The target is dephospho-CoA kinase from Xanthomonas euvesicatoria pv. vesicatoria.

Target sequence: MSDFIVGLTGGIASGKSALAAEFEKLGIPVIDADVVARQVVEPGPILDAIAHRFGRAILLPDGMLDRQALRQIVFADPVQRKALEAITHPAIRAELRRAALAARGPYAIVAIPLLAEAGGRATYPWLDRILVVDIPAALQHARLMRRDGATPELANRMIAAQATRDQREAIADDIVSNDRTPEQLEQEARRLDVVYRVAASEH

Starting minibinder sequence: MSEEKRERYRKLAEEFFSIAEADGLPESAEEIFREFYRSGLMPILAGNIEDPEDQLLVMLEANLELLKEMRKRRQ

This is the structural model for those sequences.
Amino acid sequence: MSDFIVGLTGGIASGKSALAAEFEKLGIPVIDADVVARQVVEPGPILDAIAHRFGRAILLPDGMLDRQALRQIVFADPVQRKALEAITHPAIRAELRRAALAARGPYAIVAIPLLAEAGGRATYPWLDRILVVDIPAALQHARLMRRDGATPELANRMIAAQATRDQREAIADDIVSNDRTPEQLEQEARRLDVVYRVAASEH
Amino acid sequence: MSEEKRERYRKLAEEFFSIAEADGLPESAEEIFREFYRSGLMPILAGNIEDPEDQLLVMLEANLELLKEMRKRRQ
């Protein structure tokens, strides 16, 4: 059982998943916020609350969420988006904490792509450390275009939609650059693993 | 990204680029896109995100829906 929890975040195309995979190789449990977000809206009490708020038309005949119908309601309407967030996000945060505490390992990592945007430690006060994967903005842009097929305009819009590098650094306890080789990323994970195991033992 | 997802992404990007070139990218569209992205609702609204980079597909779909809606509102 782990009670030392590291929040892992980074901007789009930063390689957050690659760093998470290095920690998994070291035997560290990684809880993915995007996976949890999908799980909490499966048939159950959260989906029931969504249907109550937005109408049963957001349910498919099999009882699953009709994501397209829900998108149509919340896409361009910030009041409806905030209403949906108010239902889902407390449940997601609670499940992230529960899963991290239940995980087996010397510590746990919770991967939260929008941690800075969500308010950092103020929104996730149960995080013991915040680890940020960082790359220069130019490399982030190049990766979006070359690896992911984004147009220059789309890549710029995606980067502009996120918290800035400075905002992510402001919430970080630890920063790992992913601007070099996979071997260097592996070495940083091994170094931080030692740091986090020691911190967890003293926690 | 799988070959199937890469092809879907390419088709969506081509449609996005076509509309954006024809209509321009209005500032209100950027604000709506940024607010929608920052909402953290994309994993919920995109379905199964088993590939960490499927977020690009969801963001591109949201952008296309936004541009199409704005085009309709102009006419």
């Amino acid at each position: 059982m782990s009670d030392f929890i590291v929040g892992l975040t980074g901007g789009i195309a930063s390689g957050k998943s690659a760093l998470a995979a290095e920690f998994e190789k070291l035997g560290i449990p990684v809880i993915d916020a995007d996976v949890v977000a999908r799980q909490v809206v499966e048939p159950g009490p959260i989906l029931d609350a969504i249907a109550h708020r937005f109408g049963r038309a957001i349910l498919l005949p099999d009882g699953m969420l009709d994501r397209q119908a829900l998108r149509q309601i919340v896409f361009a309407d910030p009041v409806q988006r905030k209403a949906l967030e108010a239902i889902t996000h407390p449940a997601i945060r609670a499940e992230l904490r529960r899963a991290a505490l239940a995980a087996r390992g010397p510590y746990a990592i919770v991967a939260i792509p929008l941690l800075a945007e969500a308010g950092g430690r103020a929104t996730y006060p149960w995080l013991d450390r915040i680890l940020v994967v960082d790359i220069p903005a130019a490399l982030q842009h190049a990766r979006l275009m070359r690896r992911d097929g984004a147009t220059p305009e789309l890549a710029n819009r995606m980067i502009a939609a996120q918290a800035t590098r400075d905002q992510r650094e402001a919430i970080a306890d630890d920063i790992v650059s992913n601007d070099r080789t996979p071997e260097q990323l592996e070495q940083e994970a091994r170094r931080l693993d030692v740091v986090y195991r020691v911190a967890a033992s003293e926690h | 990204m799988s070959e199937e997802k890469r092809e879907r992404y390419r088709k969506l990007a081509e449609e996005f680029f076509s509309i954006a070139e024809a209509d321009g990218l209005p500032e209100s569209a950027e604000e709506i896109f940024r607010e929608f992205y920052r909402s953290g609702l994309m994993p919920i609204l995109a379905g199964n995100i088993e590939d960490p980079e499927d977020q690009l597909l969801v963001m591109l779909e949201a952008n296309l829906e936004l541009l199409k809606e704005m085009r309709k509102r102009r006419q």

Every structure and binding outcome here is a computed prediction, and none has been measured.

The first step is F36W, and its predicted outcome is no real change in binding. In the binder's second helix, Phe36 rests against target Arg81. Tryptophan keeps that contact and also reaches target Val74, but the pose shifts, and binder Leu25 and Phe33 leave target Arg157. Gains and losses may cancel. The starting design remains the baseline.

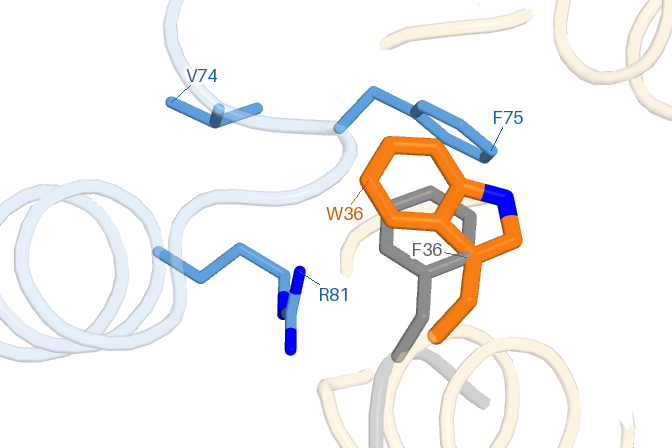
F36W beside target Val74, Phe75 and Arg81, with the old side chain in gray, the new one in orange and target residues in blue. Dashes in these pictures mark polar contacts in a single prediction; the description keeps to bonds found in a majority of the models.

Against the target, the E65F form is predicted to perform far better than the baseline. Glu65, in the binder's fourth helix, lies against target Phe75, yet its replacement makes no steady target contact. Instead the pose shifts: in the binder's first helix, Glu15 forms a salt bridge with target Arg71, and Phe16 meets target Arg71 and Phe75. The benefit therefore seems indirect, arising from how the binder sits. E65F is carried forward.

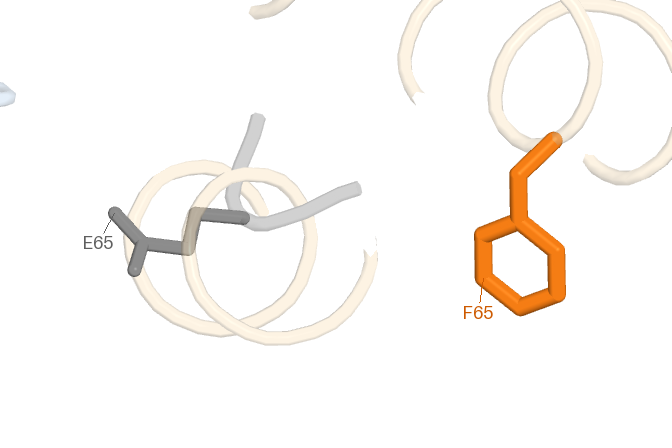
E65F, with the old binder laid onto the new pose and no target residue close enough to draw.

It seems from the prediction that the L64D variant binds more strongly than the baseline. Leu64, in the binder's fourth helix, only grazes target Leu154, whereas aspartate forms a salt bridge with target Arg157. Trading a little-used hydrophobic group for a complementary charge plausibly explains the gain. L64D joins E65F in the baseline.

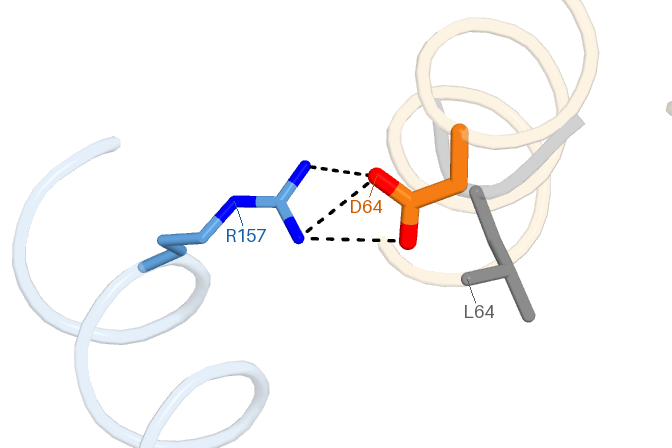
L64D and target Arg157, with the old binder laid onto the new pose.

Next to the baseline, the R34W variant is expected to bind equally well. Arg34, in the binder's second helix, touches target Ala161, and tryptophan extends that contact to target Met158. The added hydrophobic contact brings no clear benefit, perhaps because others lapse, including that of binder Ile19 with target Arg71. The binder keeps Arg34.

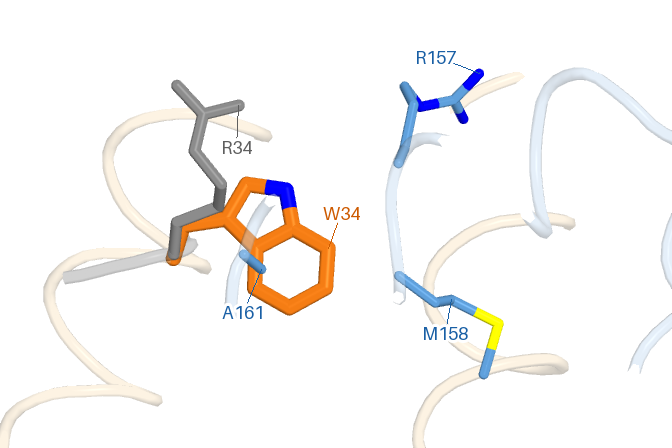
R34W beside target Arg157, Met158 and Ala161.

With E30Q introduced, the computed affinity holds steady. Glu30, in the binder's second helix, forms a salt bridge with target Arg157, while the neutral glutamine finds no lasting partner. That bridge appears dispensable, possibly because binder Asp64 already pairs with the same arginine. The baseline is unchanged.

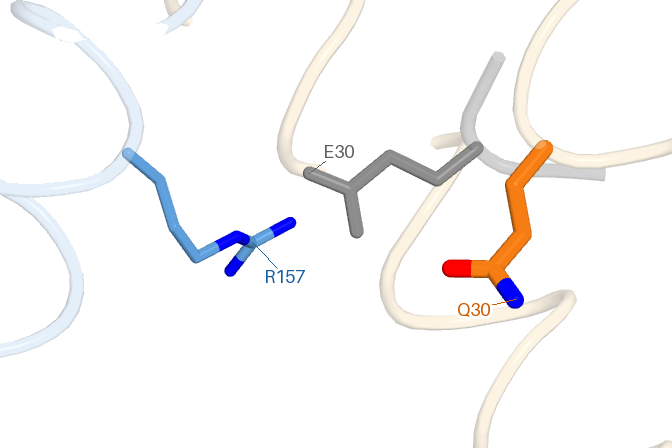
E30Q shown with target Arg157.

In mutant I44F, predicted binding is preserved. Ile44, in the binder's third helix, sits among target Ala37, Val41 and Thr88, and its backbone hydrogen-bonds to target Arg67. Phenylalanine keeps all of this and adds target Arg38, Leu84 and Ile92, although binder Tyr37 loses its contacts. This largely nonpolar patch seems to have room for a ring without rewarding it, and isoleucine stays.

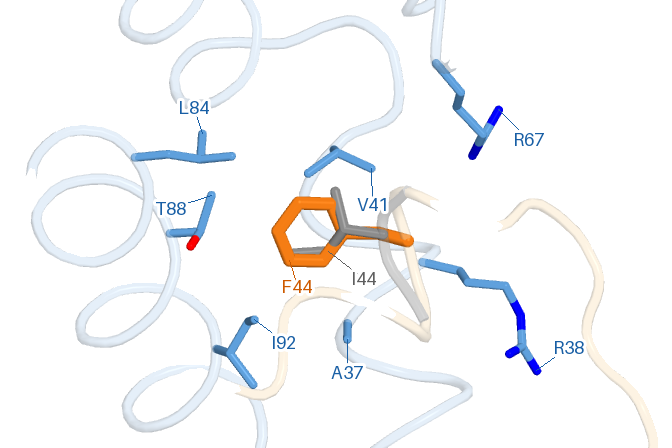
I44F among target Ala37, Arg38, Val41, Arg67, Leu84, Thr88 and Ile92.

The modelled outcome of L41S is no real change in binding. Leu41, in the binder's third helix, lies across target Arg81, Leu84, Glu85 and His89. Serine exchanges that broad contact for a hydrogen bond to target Glu85. Because much of this surface is polar, the bond may compensate for the lost packing. The replacement is not kept.

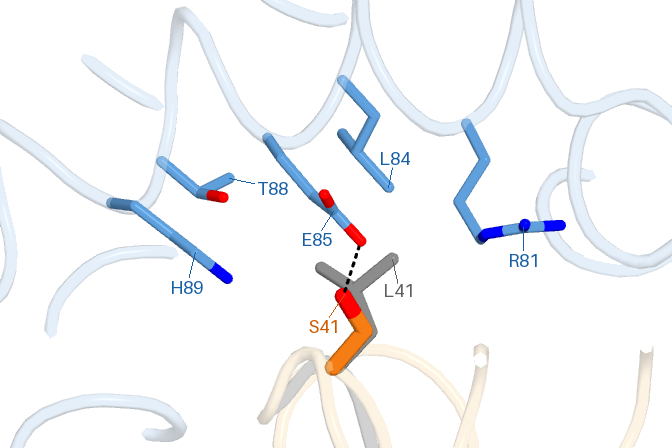
L41S beside target Arg81, Leu84, Glu85, Thr88 and His89.

The D64E form is predicted to perform worse against the target than the baseline. Both acids at this fourth-helix position form a salt bridge with target Arg157, so charge alone cannot explain the difference. Glutamate is longer by one methylene group, which may nudge the binder out of place: binder Arg34 loses target Ala161, and binder Phe36 loses target Arg81. Aspartate stays.

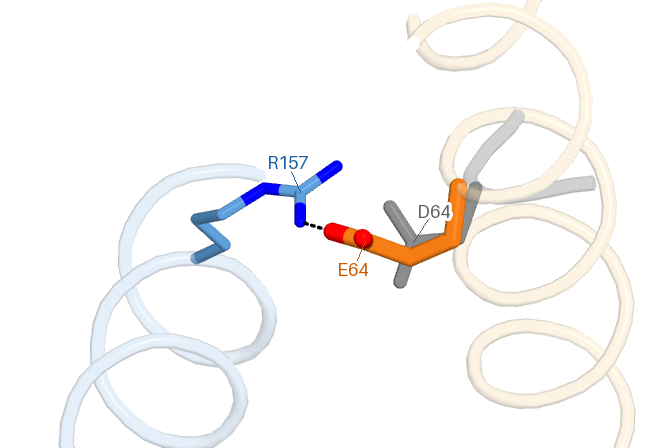
D64E shown with target Arg157.

The Y37M variant seems, by prediction, to bind far less strongly than the baseline. Tyr37, in the binder's second helix, leans on target Leu114 and hydrogen-bonds to target Gln162. With methionine, the binder cannot be placed reliably on the target, so there are no new contacts to interpret. The flexible side chain may fail to replace the ring's shape or its polar hydroxyl. Tyrosine is retained.

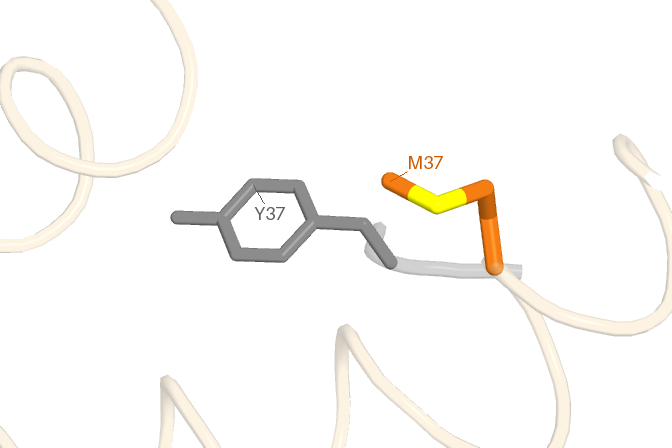
Y37M, with the old binder overlaid on the new pose and no target residue near enough to show.

Next to the baseline, the I32Y variant is expected to bind worse. Ile32, in the binder's second helix, only brushes target Phe75 and Ala76. Tyrosine settles against both, reaches target Pro78 and hydrogen-bonds to the backbone of target Phe75. Elsewhere, however, binder Leu45 loses target Leu84, and binder Glu53 loses its salt bridge with target Lys16. The closer local fit may come at the expense of the wider interface, and the replacement is dropped.

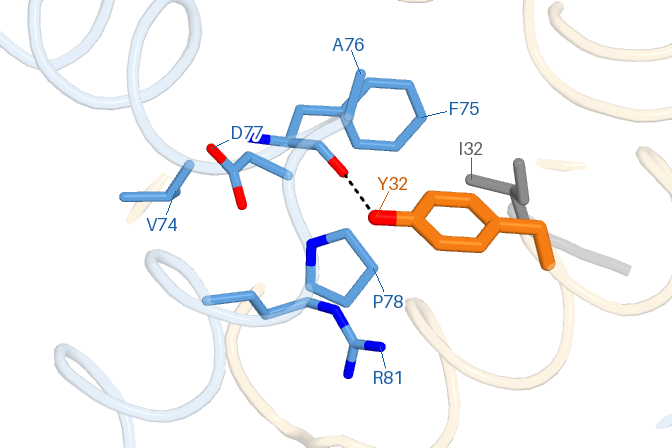
I32Y beside target Val74, Phe75, Ala76, Asp77, Pro78 and Arg81.

With E53F introduced, the modelled affinity holds steady. Glu53, in the binder's fourth helix, forms salt bridges with target Lys16 and Arg147, touches target Ile12 and hydrogen-bonds to the backbone of target Ala13. Phenylalanine instead lies against target Leu144, Arg147 and Met158. Nonpolar packing apparently substitutes for the polar network here. The baseline keeps glutamate.

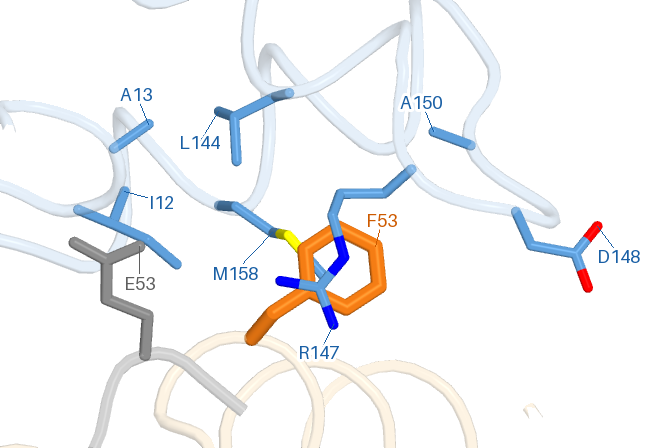
E53F among target Ile12, Ala13, Leu144, Arg147, Asp148, Ala150 and Met158.

Mutant P43N leaves predicted binding preserved. Pro43, in the binder's third helix, touches target Asp34 and Ala37. Asparagine gives up the alanine contact but hydrogen-bonds to target Asp34 and, through its backbone, to target Arg38. These bonds bring no net gain, perhaps because polar groups must shed water to form them. Proline stays.

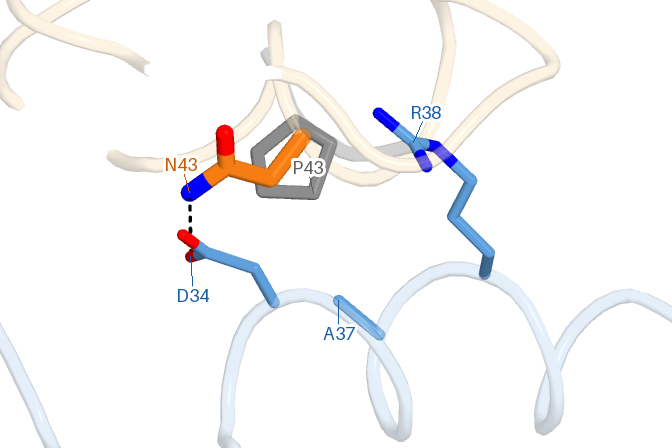
P43N beside target Asp34, Ala37 and Arg38.

The predicted outcome of I44V is a loss of binding. Valine at this third-helix position keeps the backbone hydrogen bond to target Arg67 and the contacts with target Ala37 and Val41, but no longer reaches target Thr88. The salt bridge from binder Glu30 to target Arg157 also disappears. In this baseline, the shorter side chain may fill the patch less well. It is not carried forward.

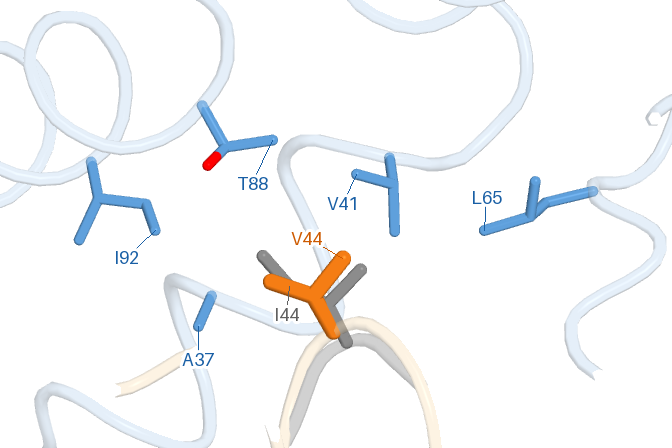
I44V among target Ala37, Val41, Leu65, Thr88 and Ile92.

Against the target, the N48D form is computed to perform slightly worse than the baseline. Asn48, in the loop after the binder's third helix, makes only glancing contact with target Arg38. Aspartate could in principle pair with that arginine, but it holds no steady target contact, and binder Gln55 loses a hydrogen bond to target Asp34. A nearby opposite charge does not guarantee a salt bridge. Asparagine stays.

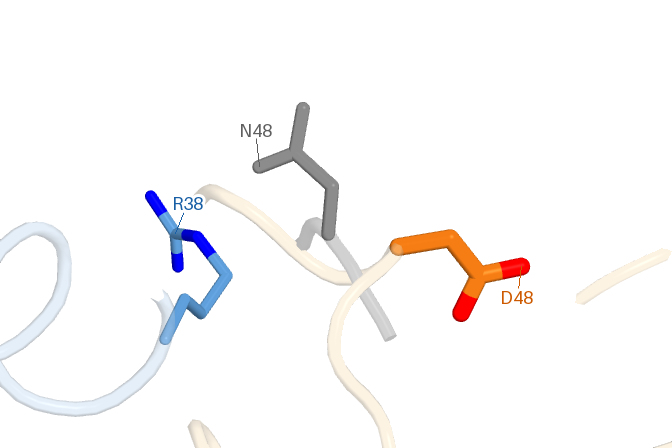
N48D shown with target Arg38.

It seems from the model that the L60D variant binds less strongly than the baseline. Leu60, in the binder's fourth helix, nestles against target Leu154, Arg157 and Met158. Aspartate forms a salt bridge with the arginine while remaining against the two hydrophobic residues. Placing a charge in those greasy surroundings probably costs more than the bridge returns. Leucine is retained.

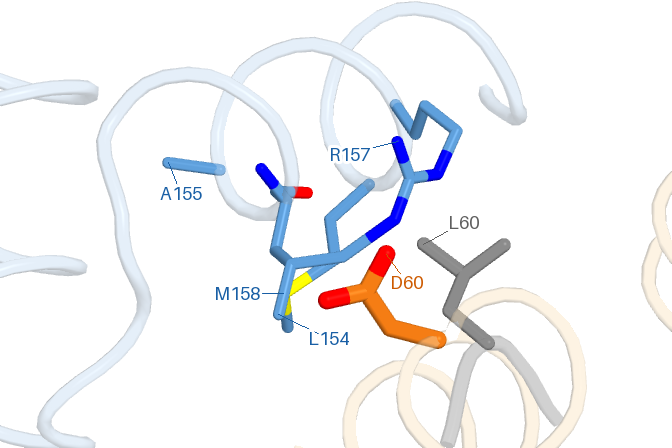
L60D beside target Leu154, Ala155, Arg157 and Met158.

Compared with the baseline, the S39A variant is predicted to bind far worse. Ser39, in the binder's second helix, touches target Arg81 and hydrogen-bonds through its backbone to target His89. The alanine variant yields no trustworthy bound arrangement. Alanine could make the same backbone bond, so the contacts do not explain so large a loss; the hydroxyl may help shape the turn into the third helix. Serine stays.

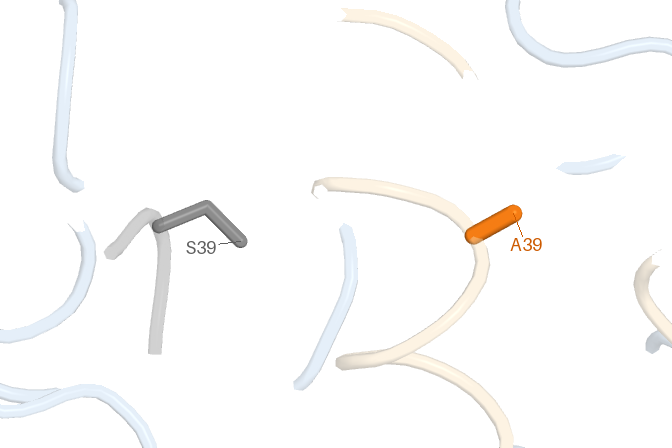
S39A, with the old binder laid onto the new pose and no target residue within drawing range.

With F36L introduced, the predicted affinity rises. Leucine at this second-helix position touches target Phe75 and Arg81, just as phenylalanine does. The differences lie elsewhere: binder Leu12, Asp23 and Arg38 gain contacts with target Arg71, Ala76 and Ala161, respectively, while binder Tyr37 loses its partners. The smaller side chain may let the helices settle more comfortably, though the contacts give no clear cause. F36L enters the baseline.

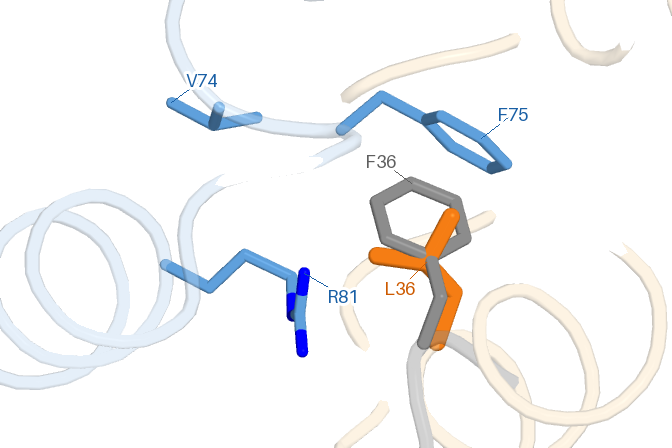
F36L beside target Val74, Phe75 and Arg81.

In mutant I44V, now made on the baseline carrying F36L, predicted binding is preserved. Valine keeps the backbone hydrogen bond to target Arg67 and this time holds on to target Thr88, losing target Ala37 instead. Binder Arg34 also gains a hydrogen bond to the backbone of target Ala160. Either difference might explain why a previously costly replacement is tolerated in this background. The baseline keeps isoleucine.

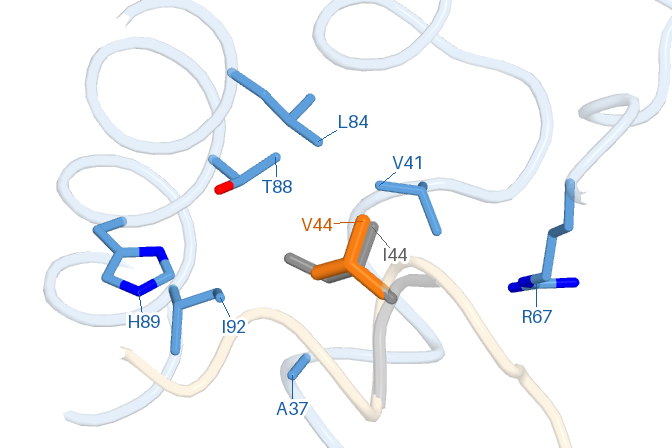
I44V among target Ala37, Val41, Arg67, Leu84, Thr88, His89 and Ile92.

The best design overall is F36L+L64D+E65F. It is predicted to bind far better than the starting design, and its interface is modelled with confidence.

Final sequence: MSEEKRERYRKLAEEFFSIAEADGLPESAEEIFRELYRSGLMPILAGNIEDPEDQLLVMLEANDFLLKEMRKRRQ

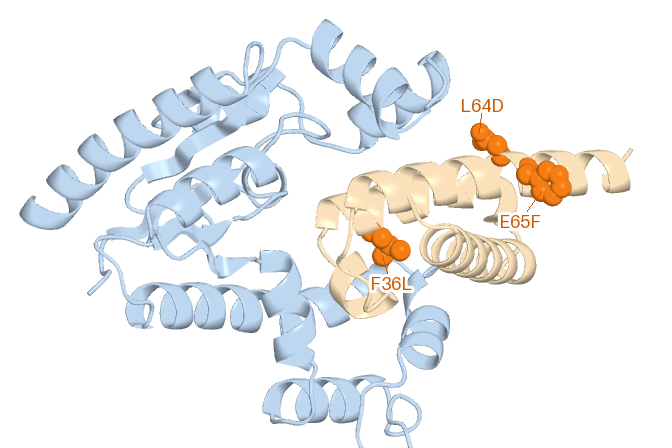
The whole final complex, with the target in pale blue, the binder in pale orange and the side chains of F36L+L64D+E65F as orange spheres.

The predictions favor a binder that covers the target's Arg71 and Phe75 region with mostly nonpolar side chains. Binder Phe16, Ile19, Ile32, Phe33 and Leu36 surround target Phe75, while binder Glu15 pairs with target Arg71. At binder position 36, leucine is preferred to phenylalanine, and tryptophan offers nothing in the starting design. Phenylalanine at binder position 65 gives the largest predicted gain, apparently by changing the pose.

In the binder's third helix, Ile44 and Leu45 combine hydrophobic packing with backbone hydrogen bonds to target Arg67 and Arg71. Position 44 accepts isoleucine or phenylalanine, whereas tolerance of valine depends on the background. In the fourth helix, binder Leu56, Leu57 and Leu60 cover the patch around target Leu154 and Met158, and a short acid at binder position 64 is the favored partner for target Arg157. Binder positions 30, 34, 41, 43 and 53 each tolerate the one replacement tried.

The predictions also favor keeping binder Tyr37 and Ser39, even though the tyrosine has no steady target contact in the final model. They argue against methionine and alanine at those respective positions, aspartate in place of binder Leu60, the longer glutamate at 64, a bulky tyrosine at 32 and, mildly, aspartate at 48. Extra local contacts alone do not ensure better predicted binding, so each replacement is best judged by its effect on the whole interface.